# A nanobody against a bacterial ribonuclease P protein

The target was the protein component of ribonuclease P, the enzyme that trims the 5′ leader from precursor tRNA, here from a Planctomycetota bacterium.

Target sequence: MTSETTNQCLPRNVQLRSKRDYADVYANGVRVRGKYMRIVAAPTTKEVGARMGLSVGRKFESSAVSRNRVRRVLREAFRLQRHQLPALDLILIPNARGRSYRTPIIEDELLQLCADAWSKIEQG

Starting nanobody: QVQLVESGGGLVQPGGSLRLSCAASGSSLRVLESGWYRQAPGKQRELVAHITGGGKSKYADSVKGRFTISRDNAKNTVYLQMNSLKPEDTAVYYCNEFSIPPPPSPGRRRKAYSSWGQGTQVTVSS

This is the structural model for those sequences.
Amino acid sequence: MTSETTNQCLPRNVQLRSKRDYADVYANGVRVRGKYMRIVAAPTTKEVGARMGLSVGRKFESSAVSRNRVRRVLREAFRLQRHQLPALDLILIPNARGRSYRTPIIEDELLQLCADAWSKIEQG
Amino acid sequence: QVQLVESGGGLVQPGGSLRLSCAASGSSLRVLESGWYRQAPGKQRELVAHITGGGKSKYADSVKGRFTISRDNAKNTVYLQMNSLKPEDTAVYYCNEFSIPPPPSPGRRRKAYSSWGQGTQVTVSS
Repeated sequence: MTSETTNQCLPRNVQLRSKRDYADVYANGVRVRGKYMRIVAAPTTKEVGARMGLSVGRKFESSAVSRNRVRRVLREAFRLQRHQLPALDLILIPNARGRSYRTPIIEDELLQLCADAWSKIEQG
Repeated sequence: QVQLVESGGGLVQPGGSLRLSCAASGSSLRVLESGWYRQAPGKQRELVAHITGGGKSKYADSVKGRFTISRDNAKNTVYLQMNSLKPEDTAVYYCNEFSIPPPPSPGRRRKAYSSWGQGTQVTVSS
């Protein structure tokens, strides 16, 4: 009954909104992989700071209900963590079929993957 | 933990210039990205510019060509040179650093994290 559960939606301006947004990140981003997901990450120029998109497909999980649960966890983790994230456009792609996705675990992995992404950007 | 202190804000007339500084103190972390953000009354905090540890910079469209972010690694300081200031640039400016801890703690997790300064006021007014 608290405000946390009633405000699960992210503001629209911190979400990747269009096919062009996704295409730009895929084309320009670096790829890094963790235990629960991989991400594609590119530096942003948007005033909102960090932005997120999701790619949760049937190859990962055939059940629509289960896909929506994972999407909700990924969005919630981003919503809680976003002011601690660097200025990246991110596409989050879950890859741990059968594992229990828990918000605090995803928050921690997201920070580490962003650090891995920046380290890779500096090398290239 | 890194402590960030902003300075250089103030009152300036339209068309004027200011240079903001963000001095980092504390542990010698590996800084991956530094950024300047701003927040005007009644608005959300907005990214202005960010720079990698290696010097690659990006700017919000509203400041491109007028603002320059730079980094002096020897002084652990990030600057924002603001030229051709406009009333809509009026805001509290915050610096932010995204970093990882140094490796001298073997066997311990090295989690990335962000640090934020407390902000410096910039007011552009006649």

The site comprised a target helix running from D108 to E122, the segment from H83 to A87, and a strand and loop from P43 to G49. Numbering is sequential along each chain, with no antibody scheme applied. All structures and binding effects were computed, and none was tested experimentally. Each mutant was made from the current lead, initially the starting nanobody, and compared with it.

## Around target W118 and A115

The first substitution was E33→M in CDR1, where the glutamate lay against target P86 and W118 and hydrogen-bonded to the backbone of A87. So edited, the binder was predicted to bind about as strongly, and the lead stayed unchanged. Methionine kept only the W118 contact. Removing a charge from a nonpolar patch may have offset the lost hydrogen bond.

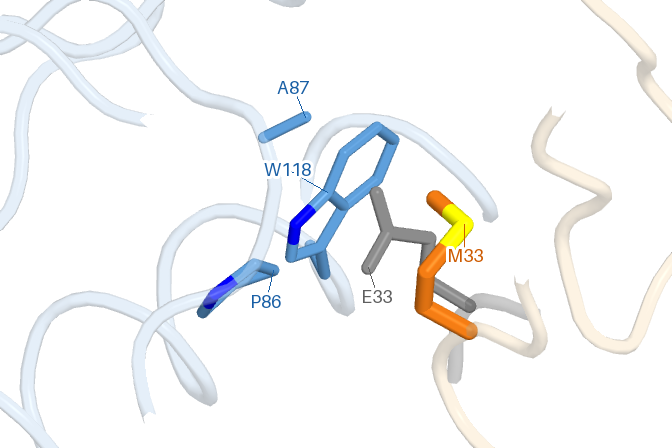
E33→M beside target P86, A87 and W118, with the old side chain in gray, the new one in orange and target residues in blue. Throughout, dashed lines are the polar contacts of just the one model drawn; the text counts only contacts that most of the models share.

F98→L replaced a CDR3 ring that sat among target P86, C114, A115 and W118. Adding it was expected to make binding far weaker. The mutant could not be placed reliably on the target. Leucine is also hydrophobic, so the size and flat shape of the ring probably mattered.

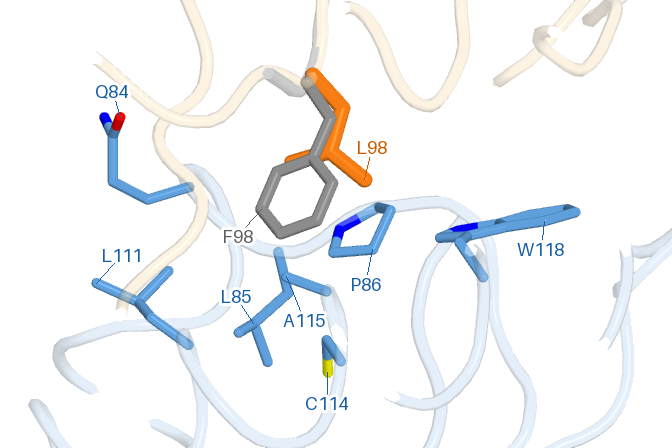
F98→L, overlaid on the lead's pose, with target Q84, L85, P86, L111, C114, A115 and W118.

A112→V enlarged a CDR3 alanine that only grazed target L111 and A115. This was a large loss for predicted binding, and no trustworthy complex emerged. A light contact need not mean spare room, and valine's branch next to the backbone may have crowded the helix or distorted the loop.

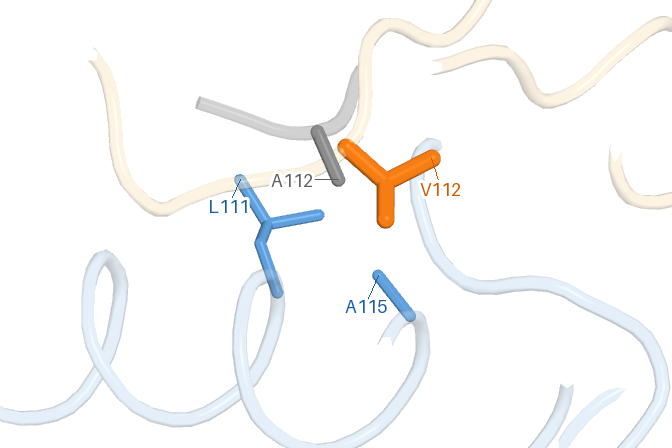
A112→V, overlaid on the lead's pose, with target L111 and A115.

A112→M put a flexible, unbranched chain at the same spot beside target L111 and A115. The model suggested much lower affinity, again without a settled binding mode. Branching alone could not explain both results, so added bulk seemed the likelier problem.

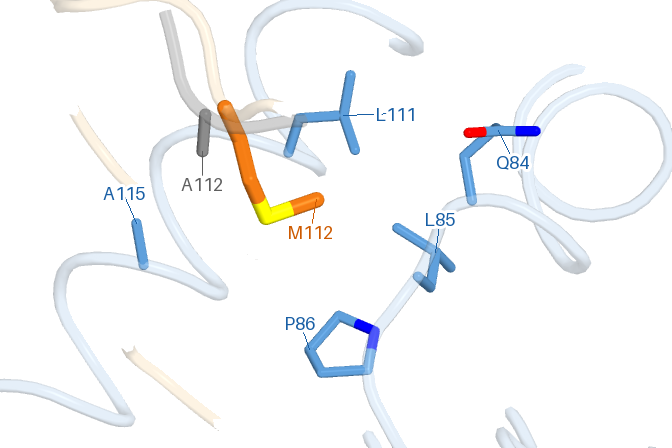
A112→M, overlaid on the lead's pose, with target Q84, L85, P86, L111 and A115.

L32→K + H50→S altered two binder residues touching target W118. The leucine also met target A115, while the histidine met P43 and A87 and hydrogen-bonded to the T44 backbone. With both substitutions, the binder was predicted to bind far less strongly. It adopted a different pose, in which neither new residue made a lasting contact. Adding charge and removing a ring plausibly uncovered the tryptophan, though the two effects could not be separated.

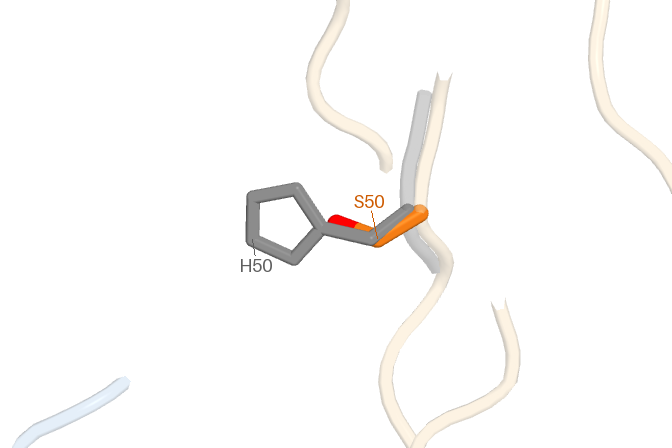
H50→S, with the earlier binder overlaid on the new pose and no target residue near enough to draw.

K56→V + A112→V changed a CDR2 lysine bonded to the backbone of target I121, along with the alanine beside the helix. The pair was expected to weaken binding greatly, and it gave no dependable pose. A112→V had done that alone, so little could be learned about binder position 56.

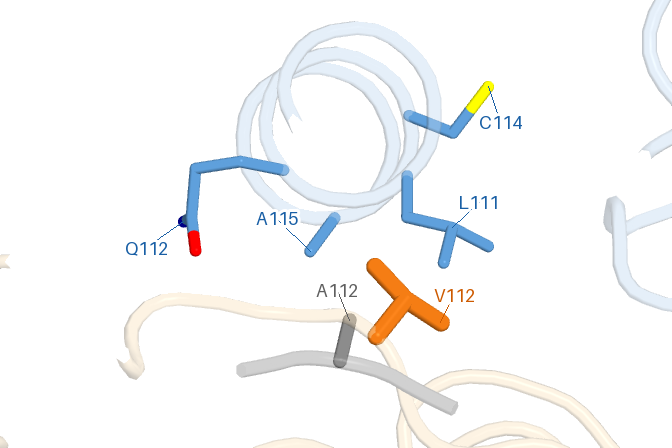
A112→V in the double mutant, overlaid on the lead's pose, with target L111, Q112, C114 and A115.

L32→I + E33→D changed the CDR1 neighbors that together covered target P86, A87, A115 and W118. This was a large predicted loss, with the binder's position left uncertain. Both substitutions preserved chemical character, which suggested that shape or reach mattered for at least one of them.

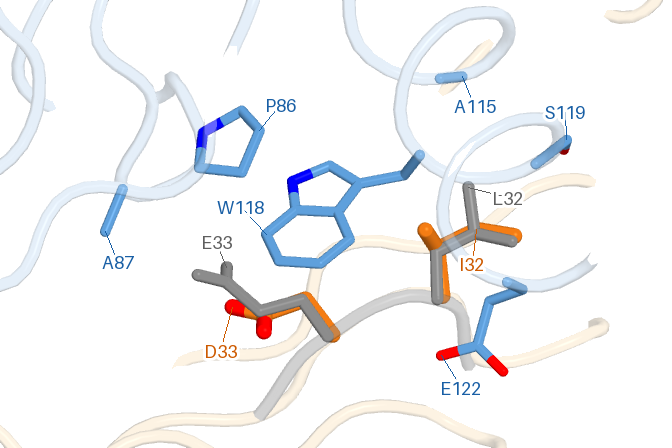
L32→I + E33→D with target P86, A87, A115, W118, S119 and E122.

## CDR2 and CDR3 along the helix

K56→R + S114→N replaced two binder side chains that hydrogen-bonded to target backbone, at I121 and Q84 respectively. The model left affinity lower than before. The asparagine kept the serine's contacts with target Q84, and binder F98 gained target L111, but the arginine only brushed target I121 and G124. Losing the lysine's bond might explain the drop, although neither substitution was tried alone.

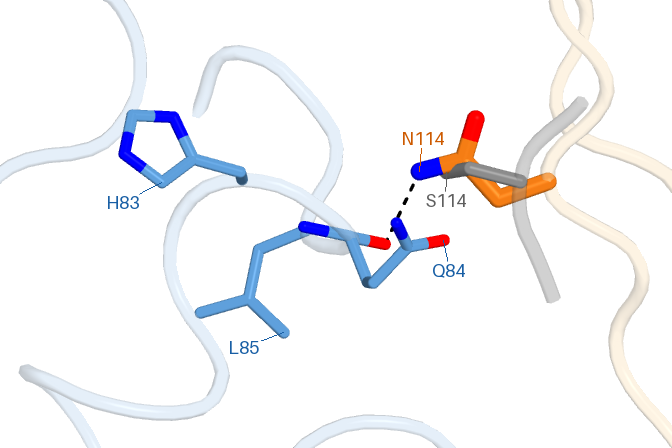
S114→N with target H83, Q84 and L85.

G54→K + Y113→Q changed a CDR2 glycine at the edge of target E122 and a CDR3 tyrosine with no persistent target contact. This mutant was predicted to bind more strongly and became the current lead. Binder K54 rested against target E122, bonding to it through its own backbone and also to the glutamate's backbone. Binder T52 gained packing and a hydrogen bond with the same glutamate, and F98 reached target L111. No salt bridge from the new lysine appeared, so better seating of CDR2 was a plausible reason, though a contribution from Y113→Q could not be excluded.

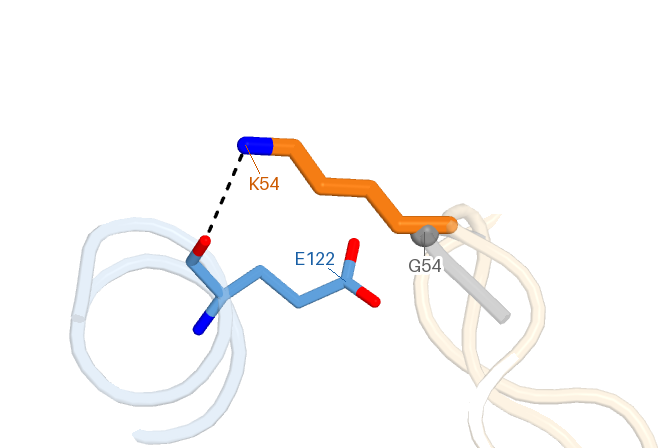
G54→K with target E122.

A112→V was then made in this lead, where the alanine's backbone hydrogen-bonded to target Q112. Adding it was expected to make binding far weaker, and the complex could not be modeled with confidence. The new CDR2 contacts apparently could not compensate for extra bulk in CDR3.

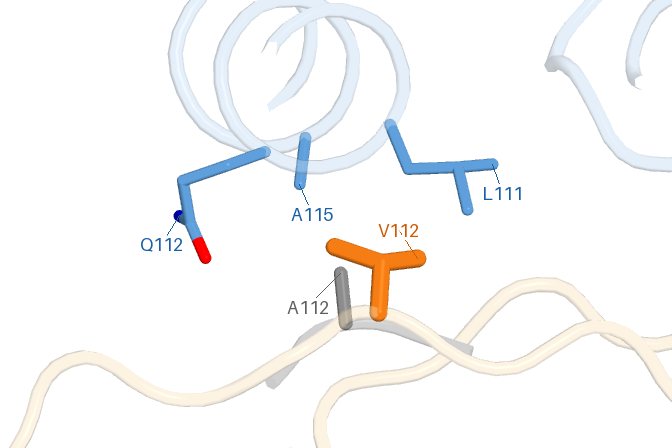
A112→V with target L111, Q112 and A115.

R30→N + T52→R removed a CDR1 arginine then bonded to target S119 and replaced the threonine touching target W118 and E122. The pair was a loss for predicted binding. Binder R52 kept both neighbors and formed a salt bridge with the glutamate, but N30 made no stable contact, and binder K111 stopped leaning on target Q112. The new charge pair may have been worth less than the lost contacts, or arginine may have been too large at position 52.

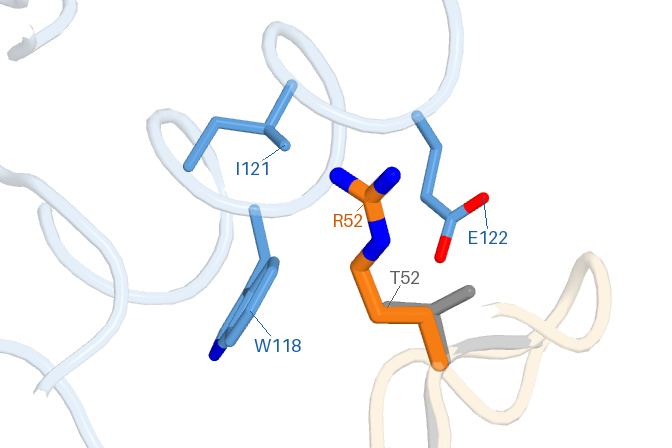
T52→R with target W118, I121 and E122.

T52→S removed just a methyl group from that threonine between target W118 and E122. The model suggested higher affinity, and the substitution was carried forward. Serine kept the tryptophan contact and the hydrogen bond to the glutamate, but lost its packing against the latter, and a backbone bond from binder G53 to that glutamate also disappeared. These contacts did not explain the gain; perhaps the smaller side chain eased crowding while retaining the useful hydroxyl.

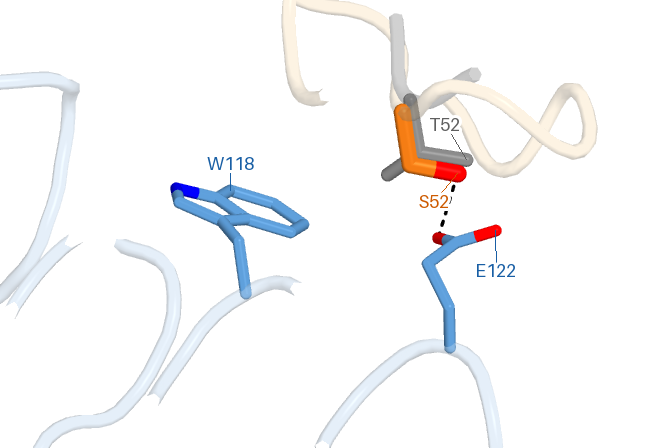
T52→S with target W118 and E122.

A112→V was tried in the serine-bearing lead, with the alanine's backbone still bonded to target Q112. So edited, the binder was predicted to bind far less strongly. No convincing pose was found, consistent with a local size limit that changes in CDR2 did not relieve.

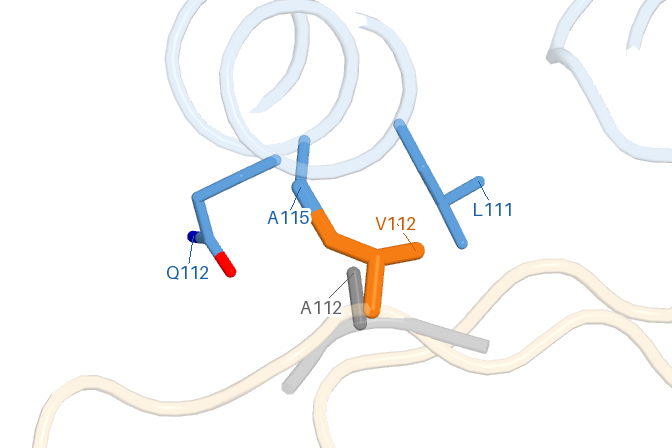
A112→V beside target L111, Q112 and A115.

## CDR1 between target P86 and the helix

E33→Y + K56→I replaced the glutamate contacting target P86, A87 and W118, and a lysine that by then had no regular target partner. Adding the pair was expected to tighten binding, and this mutant became the current lead. Tyrosine kept the hydrogen bond to the target A87 backbone while lying against all three residues, and isoleucine made no consistent contact. Nearby, binder R30 regained its starting salt bridge with target E122, and the backbone of binder L32 bonded to target W118. A ring with a polar tip seemed well suited to a nonpolar patch edged by exposed backbone, though this mutant alone could not assign the credit.

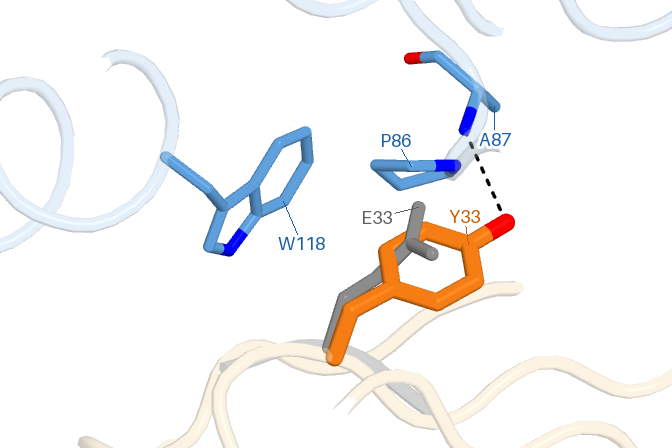
E33→Y with target P86, A87 and W118.

Y33→A + A112→V cut back that tyrosine and enlarged the alanine bonded to target Q112. Together they were a large loss for predicted binding. Binder A33 reached only target W118. This time the valine could be seen against target L111, Q112 and A115, but without the backbone hydrogen bond. Both substitutions probably cost something, and the valine's extra contacts evidently did not rescue the mutant.

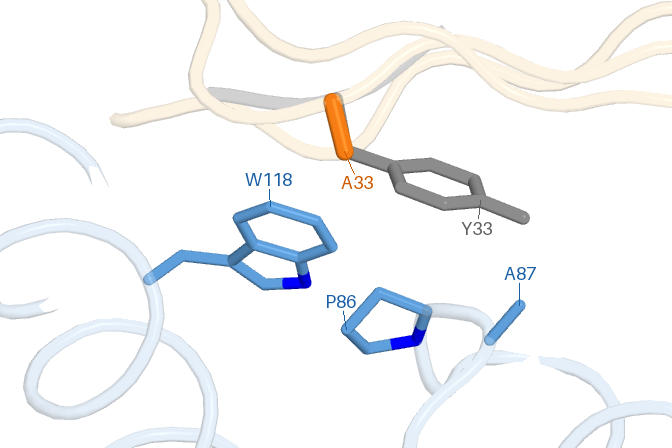
Y33→A with target P86, A87 and W118.

Y33→M changed only the tyrosine spanning target P86, A87 and W118. The model put affinity lower than the lead's. Methionine still touched the proline and tryptophan but lost both packing and hydrogen bonding at target A87, and binder L47, S52 and K58 also shed contacts. Since methionine had roughly matched glutamate earlier, this supported tyrosine as the useful half of E33→Y + K56→I.

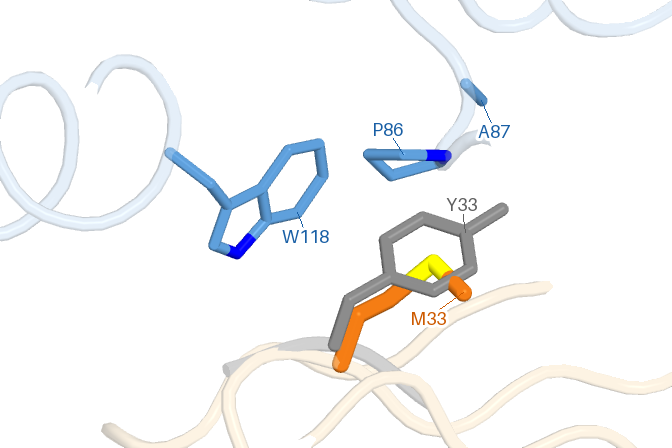
Y33→M with target P86, A87 and W118.

L32→V + S114→P changed the leucine that touched target A115 and bonded through its backbone to W118, and the serine hydrogen-bonded to the side chain and backbone of target Q84. This mutant was predicted to bind less strongly. Valine now lay against target W118 and E122, and proline against Q84 and L111, but neither kept the hydrogen bonds. Binder S52 also let go of target E122, and F98 of target C114. Proline has neither a hydroxyl nor a backbone NH, so lost polar contacts were a likely cause, though either substitution could have been responsible.

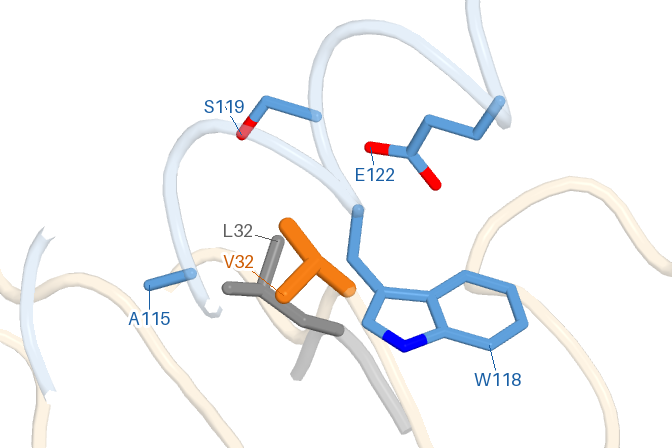
L32→V with target A115, W118, S119 and E122.

## The whole interface

The best design carried E33→Y + T52→S + G54→K + K56→I + Y113→Q. It was predicted to bind far better than the starting nanobody, with a confidently modeled interface.

Final sequence: QVQLVESGGGLVQPGGSLRLSCAASGSSLRVLYSGWYRQAPGKQRELVAHISGKGISKYADSVKGRFTISRDNAKNTVYLQMNSLKPEDTAVYYCNEFSIPPPPSPGRRRKAQSSWGQGTQVTVSS

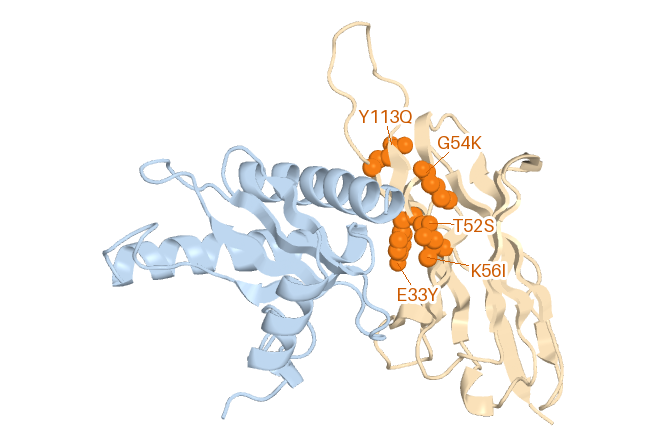
The final complex, with the target in pale blue, the binder in pale orange and side chains that differ from the start as orange spheres.

The predictions favored aromatic cover for the nonpolar surface around target P86, A115 and W118: phenylalanine at binder position 98, and tyrosine at 33, where it could also bond to the target A87 backbone. Binder L32 and H50 bordered this patch and seemed worth keeping, though they were changed only in double mutants.

Around that core, the models favored polar contacts. Target E122 took a salt bridge from binder R30, a small hydroxyl side chain at 52, and backbone bonds from G53 and K54. Binder S114 held target Q84, and binder K111 paired with target D108. Framework residues L47, K58, A60 and S62 met the target's P43 to E47 stretch, but they, like binder K111, were never varied.

Above all, the predictions argued against enlarging binder A112, exchanging F98 for a smaller aliphatic residue, and giving up the hydrogen bonds at positions 33 and 114 for nonpolar contact alone.